# Fitting a nanobody to quinol monooxygenase YgiN

How can one binder satisfy a site where greasy side chains, charged groups and polar backbone lie close together? Covering nonpolar surface is generally favorable, but polar groups stripped of water need new partners. This is the problem posed by the helices, strands and loops of our target, quinol monooxygenase YgiN from Actinomycetes.

Target sequence: MPYGYIGSMKVKPGHRDDVLNILLNSAEGLRKVGCDPYVVCVSNADDVTILVSEVWQSKEKHDASLQLPETKAAISNAMPMLTGEFTRQEVTVDGRPPRLSPATTGSTARRA

Starting nanobody: EVQLVESGGGVVQPGGSLRLSCAASGFTLDDYWLYWYRQAAGIERELIASISTEGIADYVKSVKGRFTISRDNSENTMYLQMNSLRAEDTGLYYCATVNTNGRIGELRPHWGQGTLVTVSS

Folding the sequences together gives this model.
Amino acid sequence: MPYGYIGSMKVKPGHRDDVLNILLNSAEGLRKVGCDPYVVCVSNADDVTILVSEVWQSKEKHDASLQLPETKAAISNAMPMLTGEFTRQEVTVDGRPPRLSPATTGSTARRA
Amino acid sequence: EVQLVESGGGVVQPGGSLRLSCAASGFTLDDYWLYWYRQAAGIERELIASISTEGIADYVKSVKGRFTISRDNSENTMYLQMNSLRAEDTGLYYCATVNTNGRIGELRPHWGQGTLVTVSS
């Protein structure tokens, strides 16, 4: 069962690029442990807000990732540059229906 | 039940001092970053002080040298000592805590209800 969240954080003035770099350096490692997609955005409304979306193959894989040295290092390195203003929303990952195979073009004859 | 309860606010003259307390219940502060915010009427809430799990404090320019944040993990409480108070320090003061056991994009704060500080002659 996929597990997801959307969150945001605010940086102290002048630190958005530094925190963004910490987050982006995680991308390949996260993919290897079951996080895909991993999206990091900055707000266009100010110069302090970063938004993050993570989609995990399962809640169990997300929870295991919390013990990784890379997860702990990201926290340790970023927290001094953050204001403590966080938001978080867990989400059901349901933004895309399964694709139907186009294996038979023109085969959708209606019989009703 | 998880709660943060601020206390110690009140009315004080300019140049005076107050000590704010923020007591946690339902969880322990040991692994939390701790924060004080204030909100004056008509202004967005602003961060004024933070203290890390290791006790490293940081302050905004307007309070540096006058305010001291501290933590007492054995009492499950954090404090804000406010000295040399000015009229501009009037506002509602909130404590907040952030558990760092999570992915950085998913952290969430716990907030107190606030305690009012009025600096007036």

All structures and binding effects here are computed, not measured, and may be mistaken. Each step makes one swap in the baseline, meaning the best nanobody so far. Residues are numbered sequentially along each chain, without an antibody numbering scheme.

## The CDR3 loop and its partners

Problem 1. Does Thr100Val compromise recognition of the target?

Solution. Yes, predicted recognition suffers severely. In the starting design, Thr100 of CDR3 rests against the target's Ile75; with valine, no reliable binding arrangement emerges. Valine is nearly the same size but has a methyl in place of the hydroxyl, so the hydroxyl may help shape the loop. The contact alone does not explain the loss.

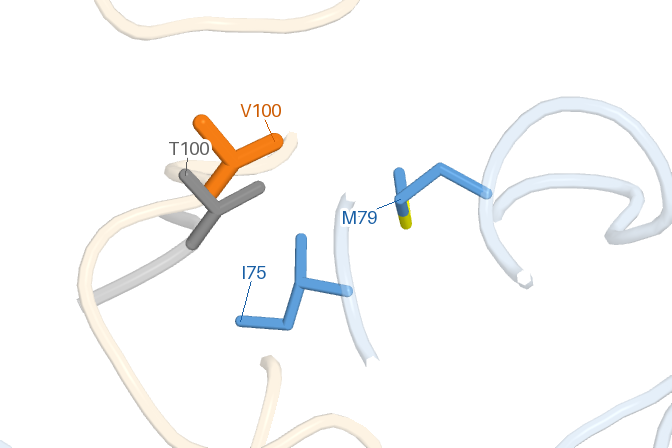
Thr100Val beside target Ile75 and Met79, with the old side chain gray, the new one orange and target residues blue. Each close-up shows one of several predicted models, with close polar atoms joined by dashes; the description keeps to bonds found in a majority of the models.

Problem 2. Is Val98Ser predicted to improve on the baseline?

Solution. No, it is a large predicted setback. Val98, early in CDR3, lies against the target's Phe86, whereas the serine variant cannot be placed with confidence. A small polar side chain is probably poor cover for that aromatic ring.

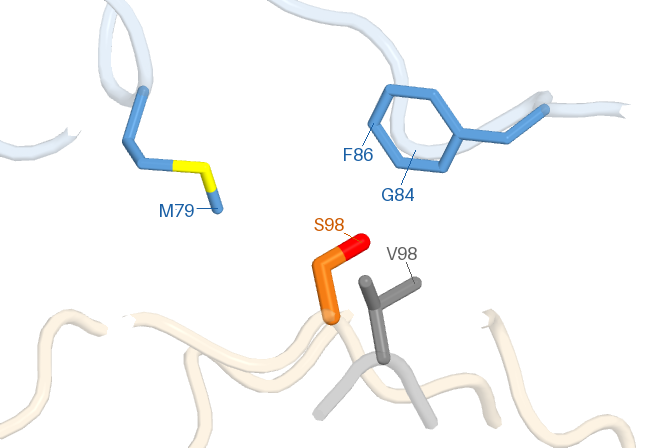
Val98Ser with target Met79, Gly84 and Phe86.

Problem 3. Rank Arg103Lys against the baseline: which binds more strongly?

Solution. The baseline is predicted to bind far more strongly. Arg103 of CDR3 forms a salt bridge with target Glu54, hydrogen-bonds to Ser65 and Thr71, and touches Leu30, Trp56, His62 and Leu66. Lysine yields no dependable complex. It keeps the charge but apparently cannot replace arginine's flat guanidinium group, which donates hydrogen bonds in several directions.

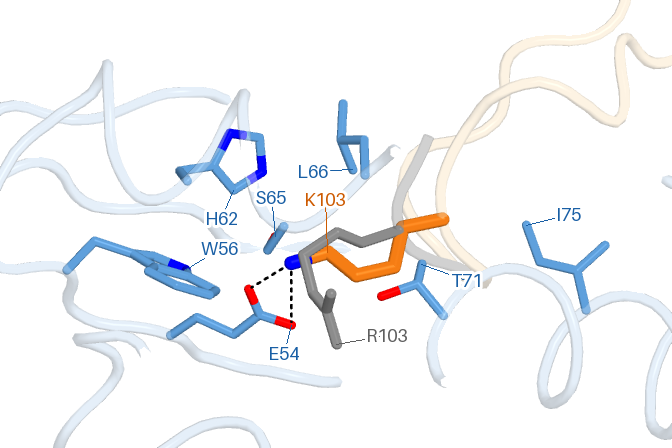
Arg103Lys among target Glu54, Trp56, His62, Ser65, Leu66 and Thr71.

Problem 4. Does Arg108Gln weaken recognition?

Solution. No, predicted recognition improves. Arg108 puts a positive charge from CDR3 near the target's positive Arg88. Neutral glutamine only grazes target Phe86 and Arg88, so the gain probably comes from relieving repulsion. Although the binder's Arg103 loses contact with target Leu30, Arg108Gln joins the baseline.

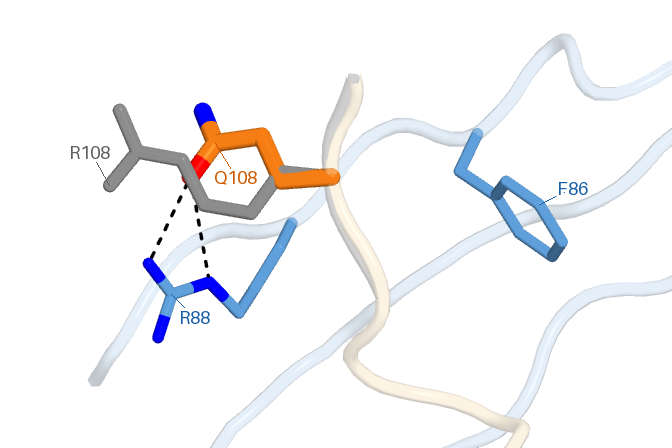
Arg108Gln beside target Phe86 and Arg88.

## CDR1 and the nonpolar contacts of CDR3

Problem 5. Should we expect Tyr35Thr to be an improvement?

Solution. No, it is predicted to be much worse. Tyr35 of CDR1 covers Thr83 and Gly84 in a target loop, while threonine makes no lasting contact. The binder's Tyr37 also loses its hydrogen bond to the Thr83 backbone, its Trp33 trades target Pro80 for Phe86, and its Arg103 leaves target His62. The ring seems to provide both reach and support for its neighbors.

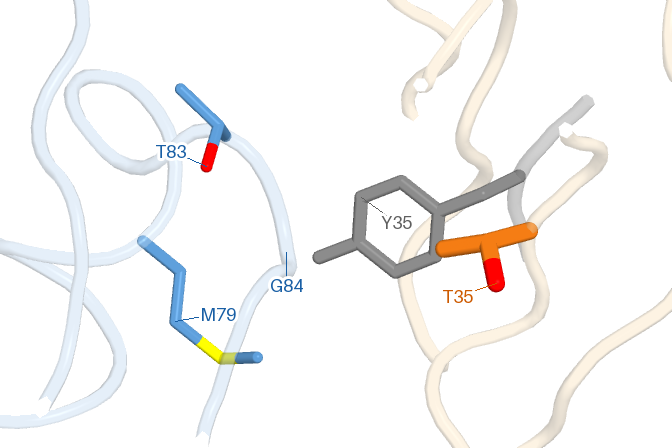
Tyr35Thr with target Met79, Thr83 and Gly84.

Problem 6. Which binds more strongly, Ile104Val or the baseline?

Solution. The baseline has the stronger predicted binding. Ile104 of CDR3 occupies a nonpolar pocket lined by target Met9, Leu23, Ile75, Ala78 and Leu82. Valine gains Ala74 but loses Leu82, and the binder's Arg103 exchanges target His62 for Leu30. With one carbon fewer, valine probably fills the pocket less completely.

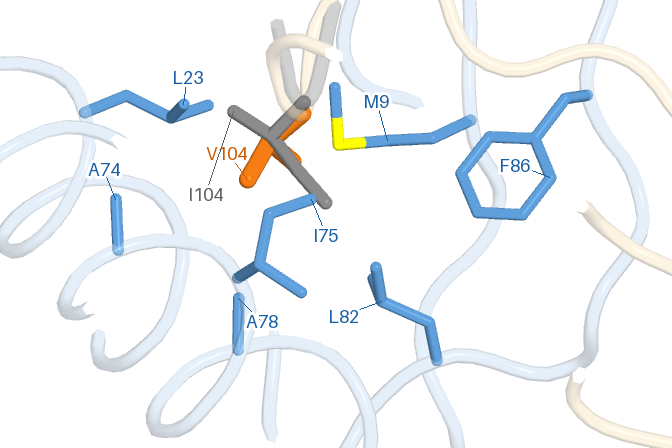
Ile104Val among target Met9, Leu23, Ala74, Ile75, Ala78 and Leu82.

Problem 7. Is recognition compromised by Ile104Tyr?

Solution. Yes, and the predicted loss is large. Tyrosine keeps target Met9, Leu23 and Ile75 but gives up Ala78 and Leu82. The binder's Thr100 loses target Ile75, and its Arg103 loses His62 and the hydrogen bond to Thr71. A new contact between framework Leu47 and target Lys12 does not compensate. The long, polar-tipped ring likely fits poorly and displaces the loop.

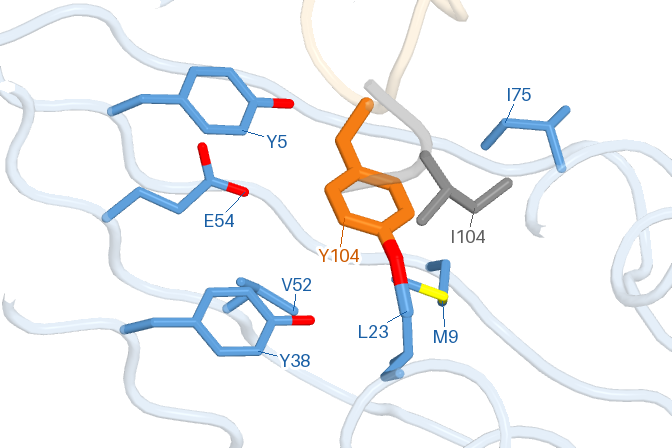
Ile104Tyr among target Met9, Leu23, Val52, Glu54 and Ile75.

Problem 8. Would Val98Tyr be a predicted advance on the baseline?

Solution. No, it is predicted to fall far behind. Valine's contact with target Phe86 gives way to a complex too uncertain to interpret. Since serine also fares badly here, the position seems to need a side chain that is both compact and nonpolar.

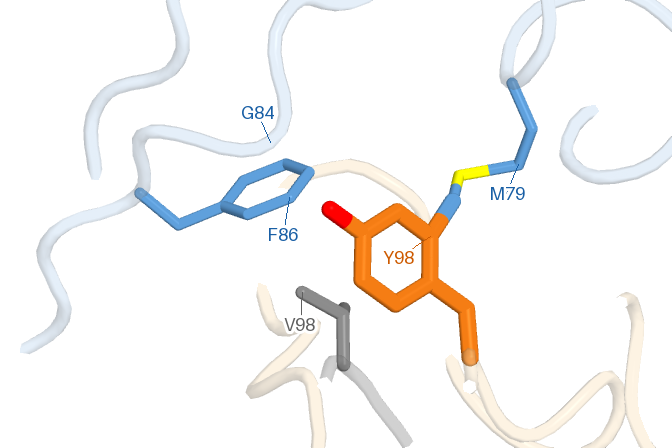
Val98Tyr with target Met79, Gly84 and Phe86.

## CDR2 and the middle of CDR3

Problem 9. Rank Asp58Gly and the baseline by binding strength.

Solution. The baseline is predicted to be much stronger. Asp58 of CDR2 forms a salt bridge with Lys12 in a target loop, and the glycine variant has no trustworthy placement. Removing the carboxylate plausibly costs a charged anchor, though glycine may also loosen the backbone.

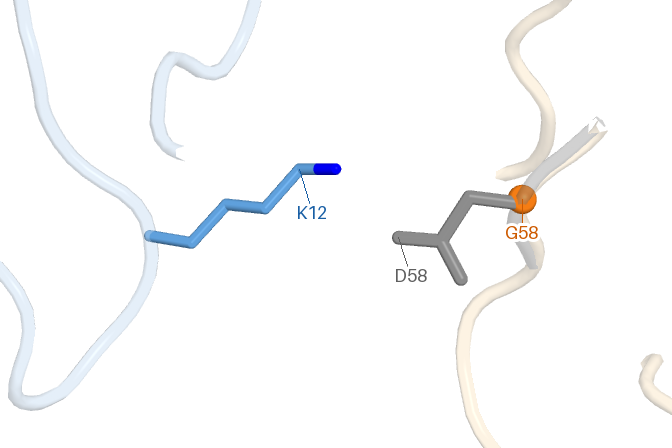
Asp58Gly near target Lys12, with the variant laid onto the earlier design's pose.

Problem 10. Does Leu107Trp impair recognition of the target?

Solution. Yes, computed recognition drops sharply. Leu107 of CDR3 nestles against target Ile75 and Phe86, while tryptophan leaves the binding geometry unresolved. Both side chains are hydrophobic, which suggests that the bulky indole is the difficulty.

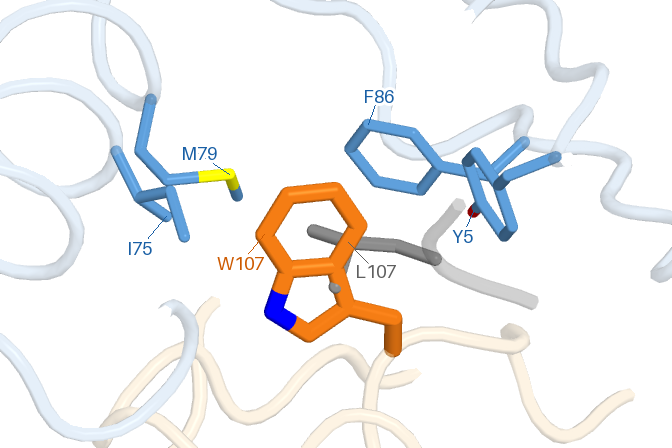
Leu107Trp with target Tyr5, Ile75, Met79 and Phe86.

Problem 11. With the binder's Gln108 in place, is Arg103Lys an improvement?

Solution. No, it is again a large predicted setback. Arginine holds its salt bridge to target Glu54 and its hydrogen bonds to Ser65 and Thr71, while lysine gives no convincing arrangement. Removing a positive charge elsewhere in CDR3 does not appear to make the two interchangeable.

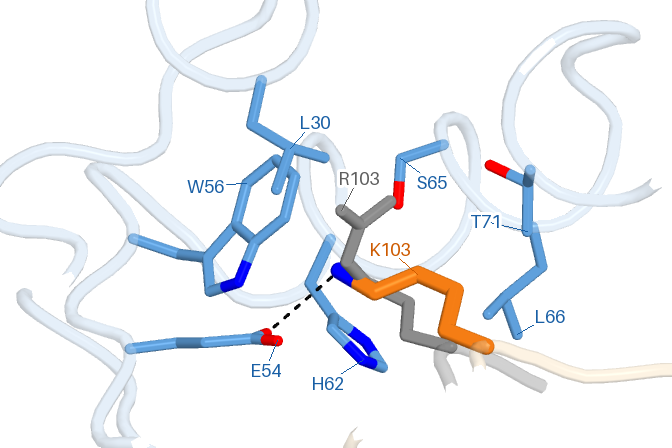
Arg103Lys among target Glu54, Trp56, His62, Ser65 and Thr71.

Problem 12. Between Gly105Leu and the baseline, which holds the target more tightly?

Solution. The baseline is expected to bind more tightly. Gly105 of CDR3 skims the target's strands. Leucine presses against target Tyr5, Gly7, Met9, Val52 and Glu54, and its backbone hydrogen-bonds to Tyr5, as does that of the binder's Glu106. The binder's Ser50 also gains a hydrogen bond to target Lys12. However, its Arg103 loses packing against Glu54 and Trp56 and the bond to Thr71. Disturbing that arginine may cost more than the added contacts repay.

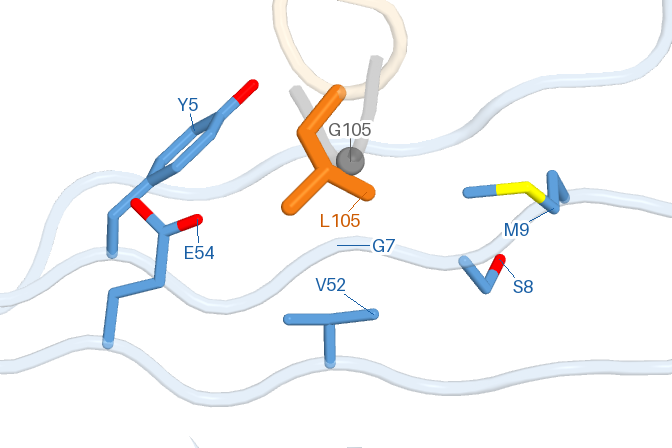
Gly105Leu against target Tyr5, Gly7, Met9, Val52 and Glu54.

Problem 13. Does recognition suffer with Glu106Leu?

Solution. Yes, it is predicted to suffer greatly. Glu106 of CDR3 touches target Tyr5, His62 and Arg88, hydrogen-bonding to His62 and, through its backbone, to Arg88. Leucine retains only the packing against Tyr5 and Arg88. The binder's Arg103 also loses packing against target Glu54 and His62, and its Leu107 leaves Ile75. A branched, greasy group in these polar surroundings may push the loop out of position.

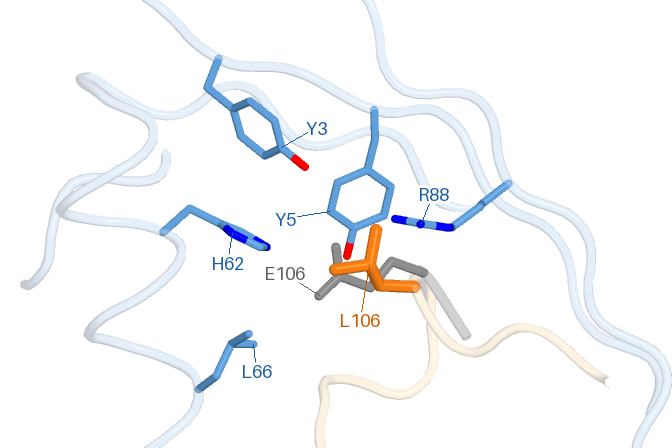
Glu106Leu with target Tyr5, His62 and Arg88.

Problem 14. Is Ser50Ile expected to do better than the baseline?

Solution. No, it is expected to do far worse. Ser50 of CDR2 only brushes target Lys12, and isoleucine adds just a glancing touch on Leu82. Meanwhile, the binder's Arg103 loses packing against target Glu54 and His62. Extra bulk might shift the nanobody, but these contacts do not fully explain so large a drop.

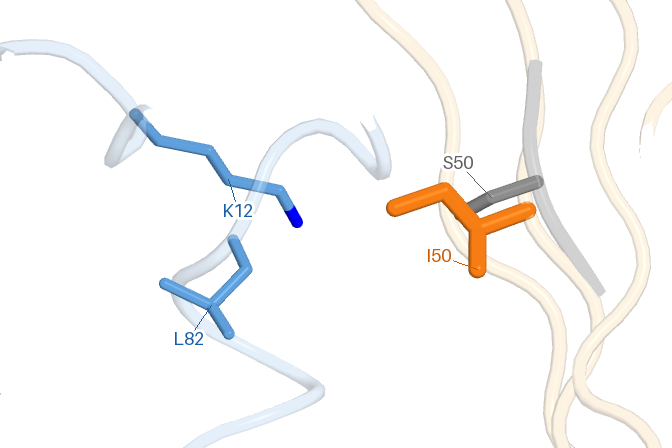
Ser50Ile near target Lys12 and Leu82.

## Side chains and backbone along CDR3

Problem 15. Rank Glu106Gly against the baseline: which is the stronger binder?

Solution. The variant is predicted to be stronger. Glycine gives up glutamate's packing and its hydrogen bond to target His62, but keeps the backbone hydrogen bond to Arg88. The binder's Thr100 and Arg103 lose packing against target Met79 and Glu54, respectively, so the contacts alone do not explain the gain.

Compare leucine in step 13, which loses both hydrogen bonds. The backbone bond may be the more important one, and glycine may let the loop form it with less strain. Glu106Gly joins Arg108Gln in the baseline.

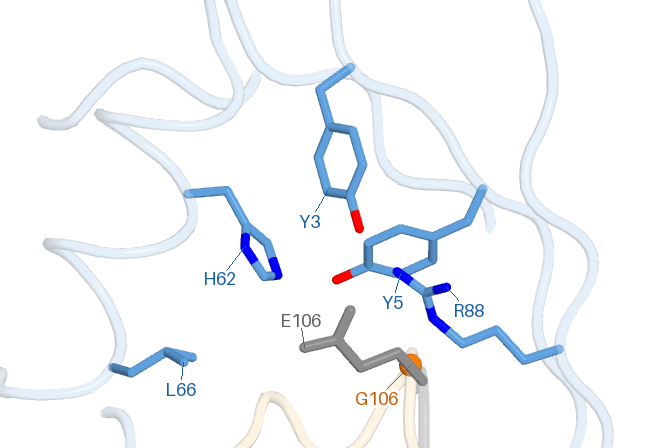
Glu106Gly with target Tyr5, His62 and Arg88.

Problem 16. On this baseline, does Arg103Lys compromise recognition?

Solution. Yes, the predicted damage is again large. This time lysine can be placed, touching target Trp56 and Leu66. It lacks arginine's salt bridge to Glu54, contact with His62 and hydrogen bonds to Ser65 and Thr71. This supports the inference that the site needs guanidinium geometry as well as charge.

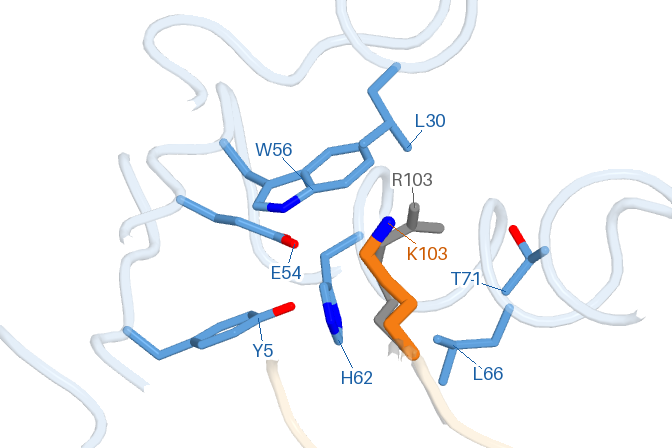
Arg103Lys among target Glu54, Trp56, His62, Leu66 and Thr71.

Problem 17. Is Ile104Glu a predicted improvement?

Solution. No, predicted binding is far poorer. Isoleucine now contacts target Met9, Leu23, Ile75, Ala78, Leu82 and Phe86, while glutamate produces no credible complex. Burying a carboxylate among those residues is probably costly. Together with valine and tyrosine, this points to a pocket selective for both size and nonpolar character.

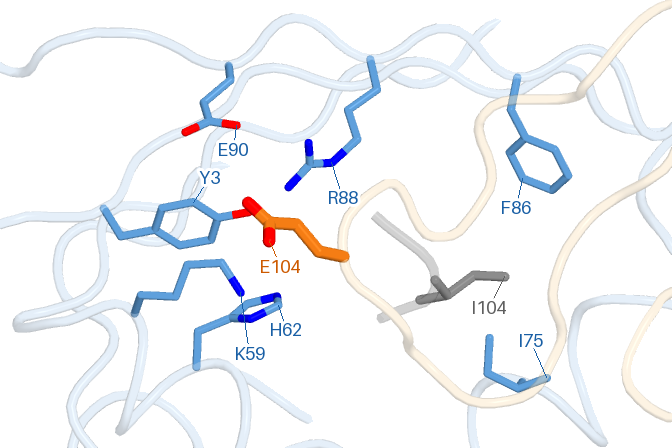
Ile104Glu laid onto the earlier design's pose, with target His62, Ile75, Phe86 and Arg88.

Problem 18. Which binds the target more strongly, Pro109Ile or the baseline?

Solution. The variant has the stronger predicted binding. Pro109, near the end of CDR3, leans on target Phe86. Isoleucine instead contacts Gly84 and Glu85 and forms a backbone-to-backbone hydrogen bond with Phe86, while the binder's Ile104 loses target Leu82. Proline has no backbone NH to donate, so supplying one plausibly explains the gain, though the new packing may contribute. Pro109Ile is carried forward.

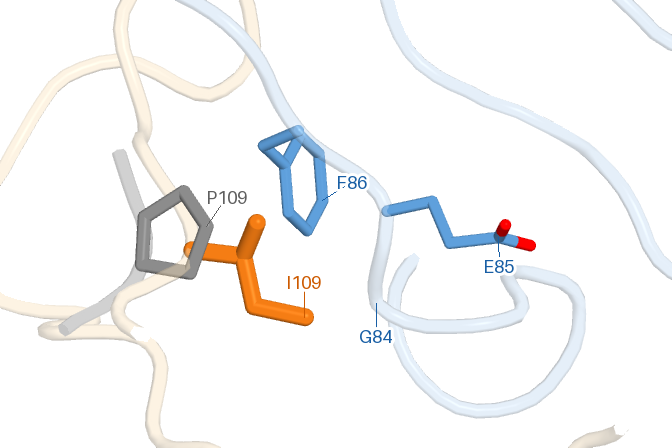
Pro109Ile beside target Gly84, Glu85 and Phe86.

## The whole interface

The best design combines Glu106Gly, Arg108Gln and Pro109Ile. It is predicted to bind far better than the starting nanobody, and its interface is modelled with confidence.

Final nanobody: EVQLVESGGGVVQPGGSLRLSCAASGFTLDDYWLYWYRQAAGIERELIASISTEGIADYVKSVKGRFTISRDNSENTMYLQMNSLRAEDTGLYYCATVNTNGRIGGLQIHWGQGTLVTVSS

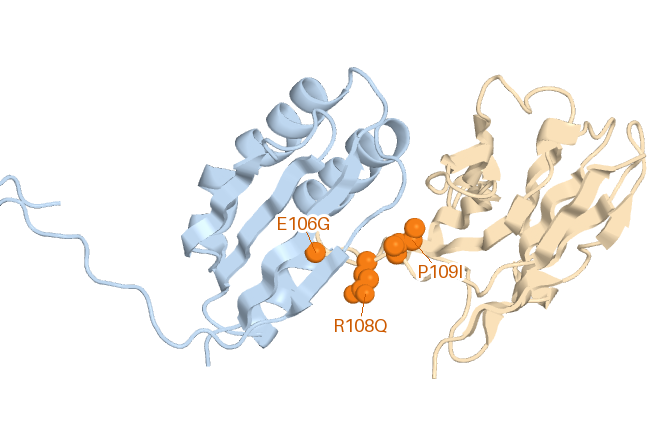
The final complex, with the target pale blue, the binder pale orange and side chains that differ from the start as orange spheres.

What does this target want from a binder? The predictions favor a CDR3 anchored by Arg103, which engages target Glu54, Ser65 and Thr71, and by Ile104, which fills the nonpolar pocket. They favor moderately sized aliphatic residues at binder positions 98 and 107 against target Phe86, and threonine at 100 beside target Ile75. Outside CDR3, they favor the binder's aromatic Tyr35 over target Thr83 and Gly84, its acidic Asp58 opposite Lys12, and its small Ser50.

Toward the end of CDR3, the predictions favor backbone hydrogen bonds, from the binder's Gly106 to target Arg88 and from its Ile109 to Phe86, with neutral glutamine at 108. They argue against positive charge next to target Arg88, lysine at binder position 103, and a smaller, aromatic or acidic residue at 104. They also discourage adding bulk simply to gain contact, since the larger side chains tried at binder positions 50, 98, 105 and 107 all weaken predicted binding.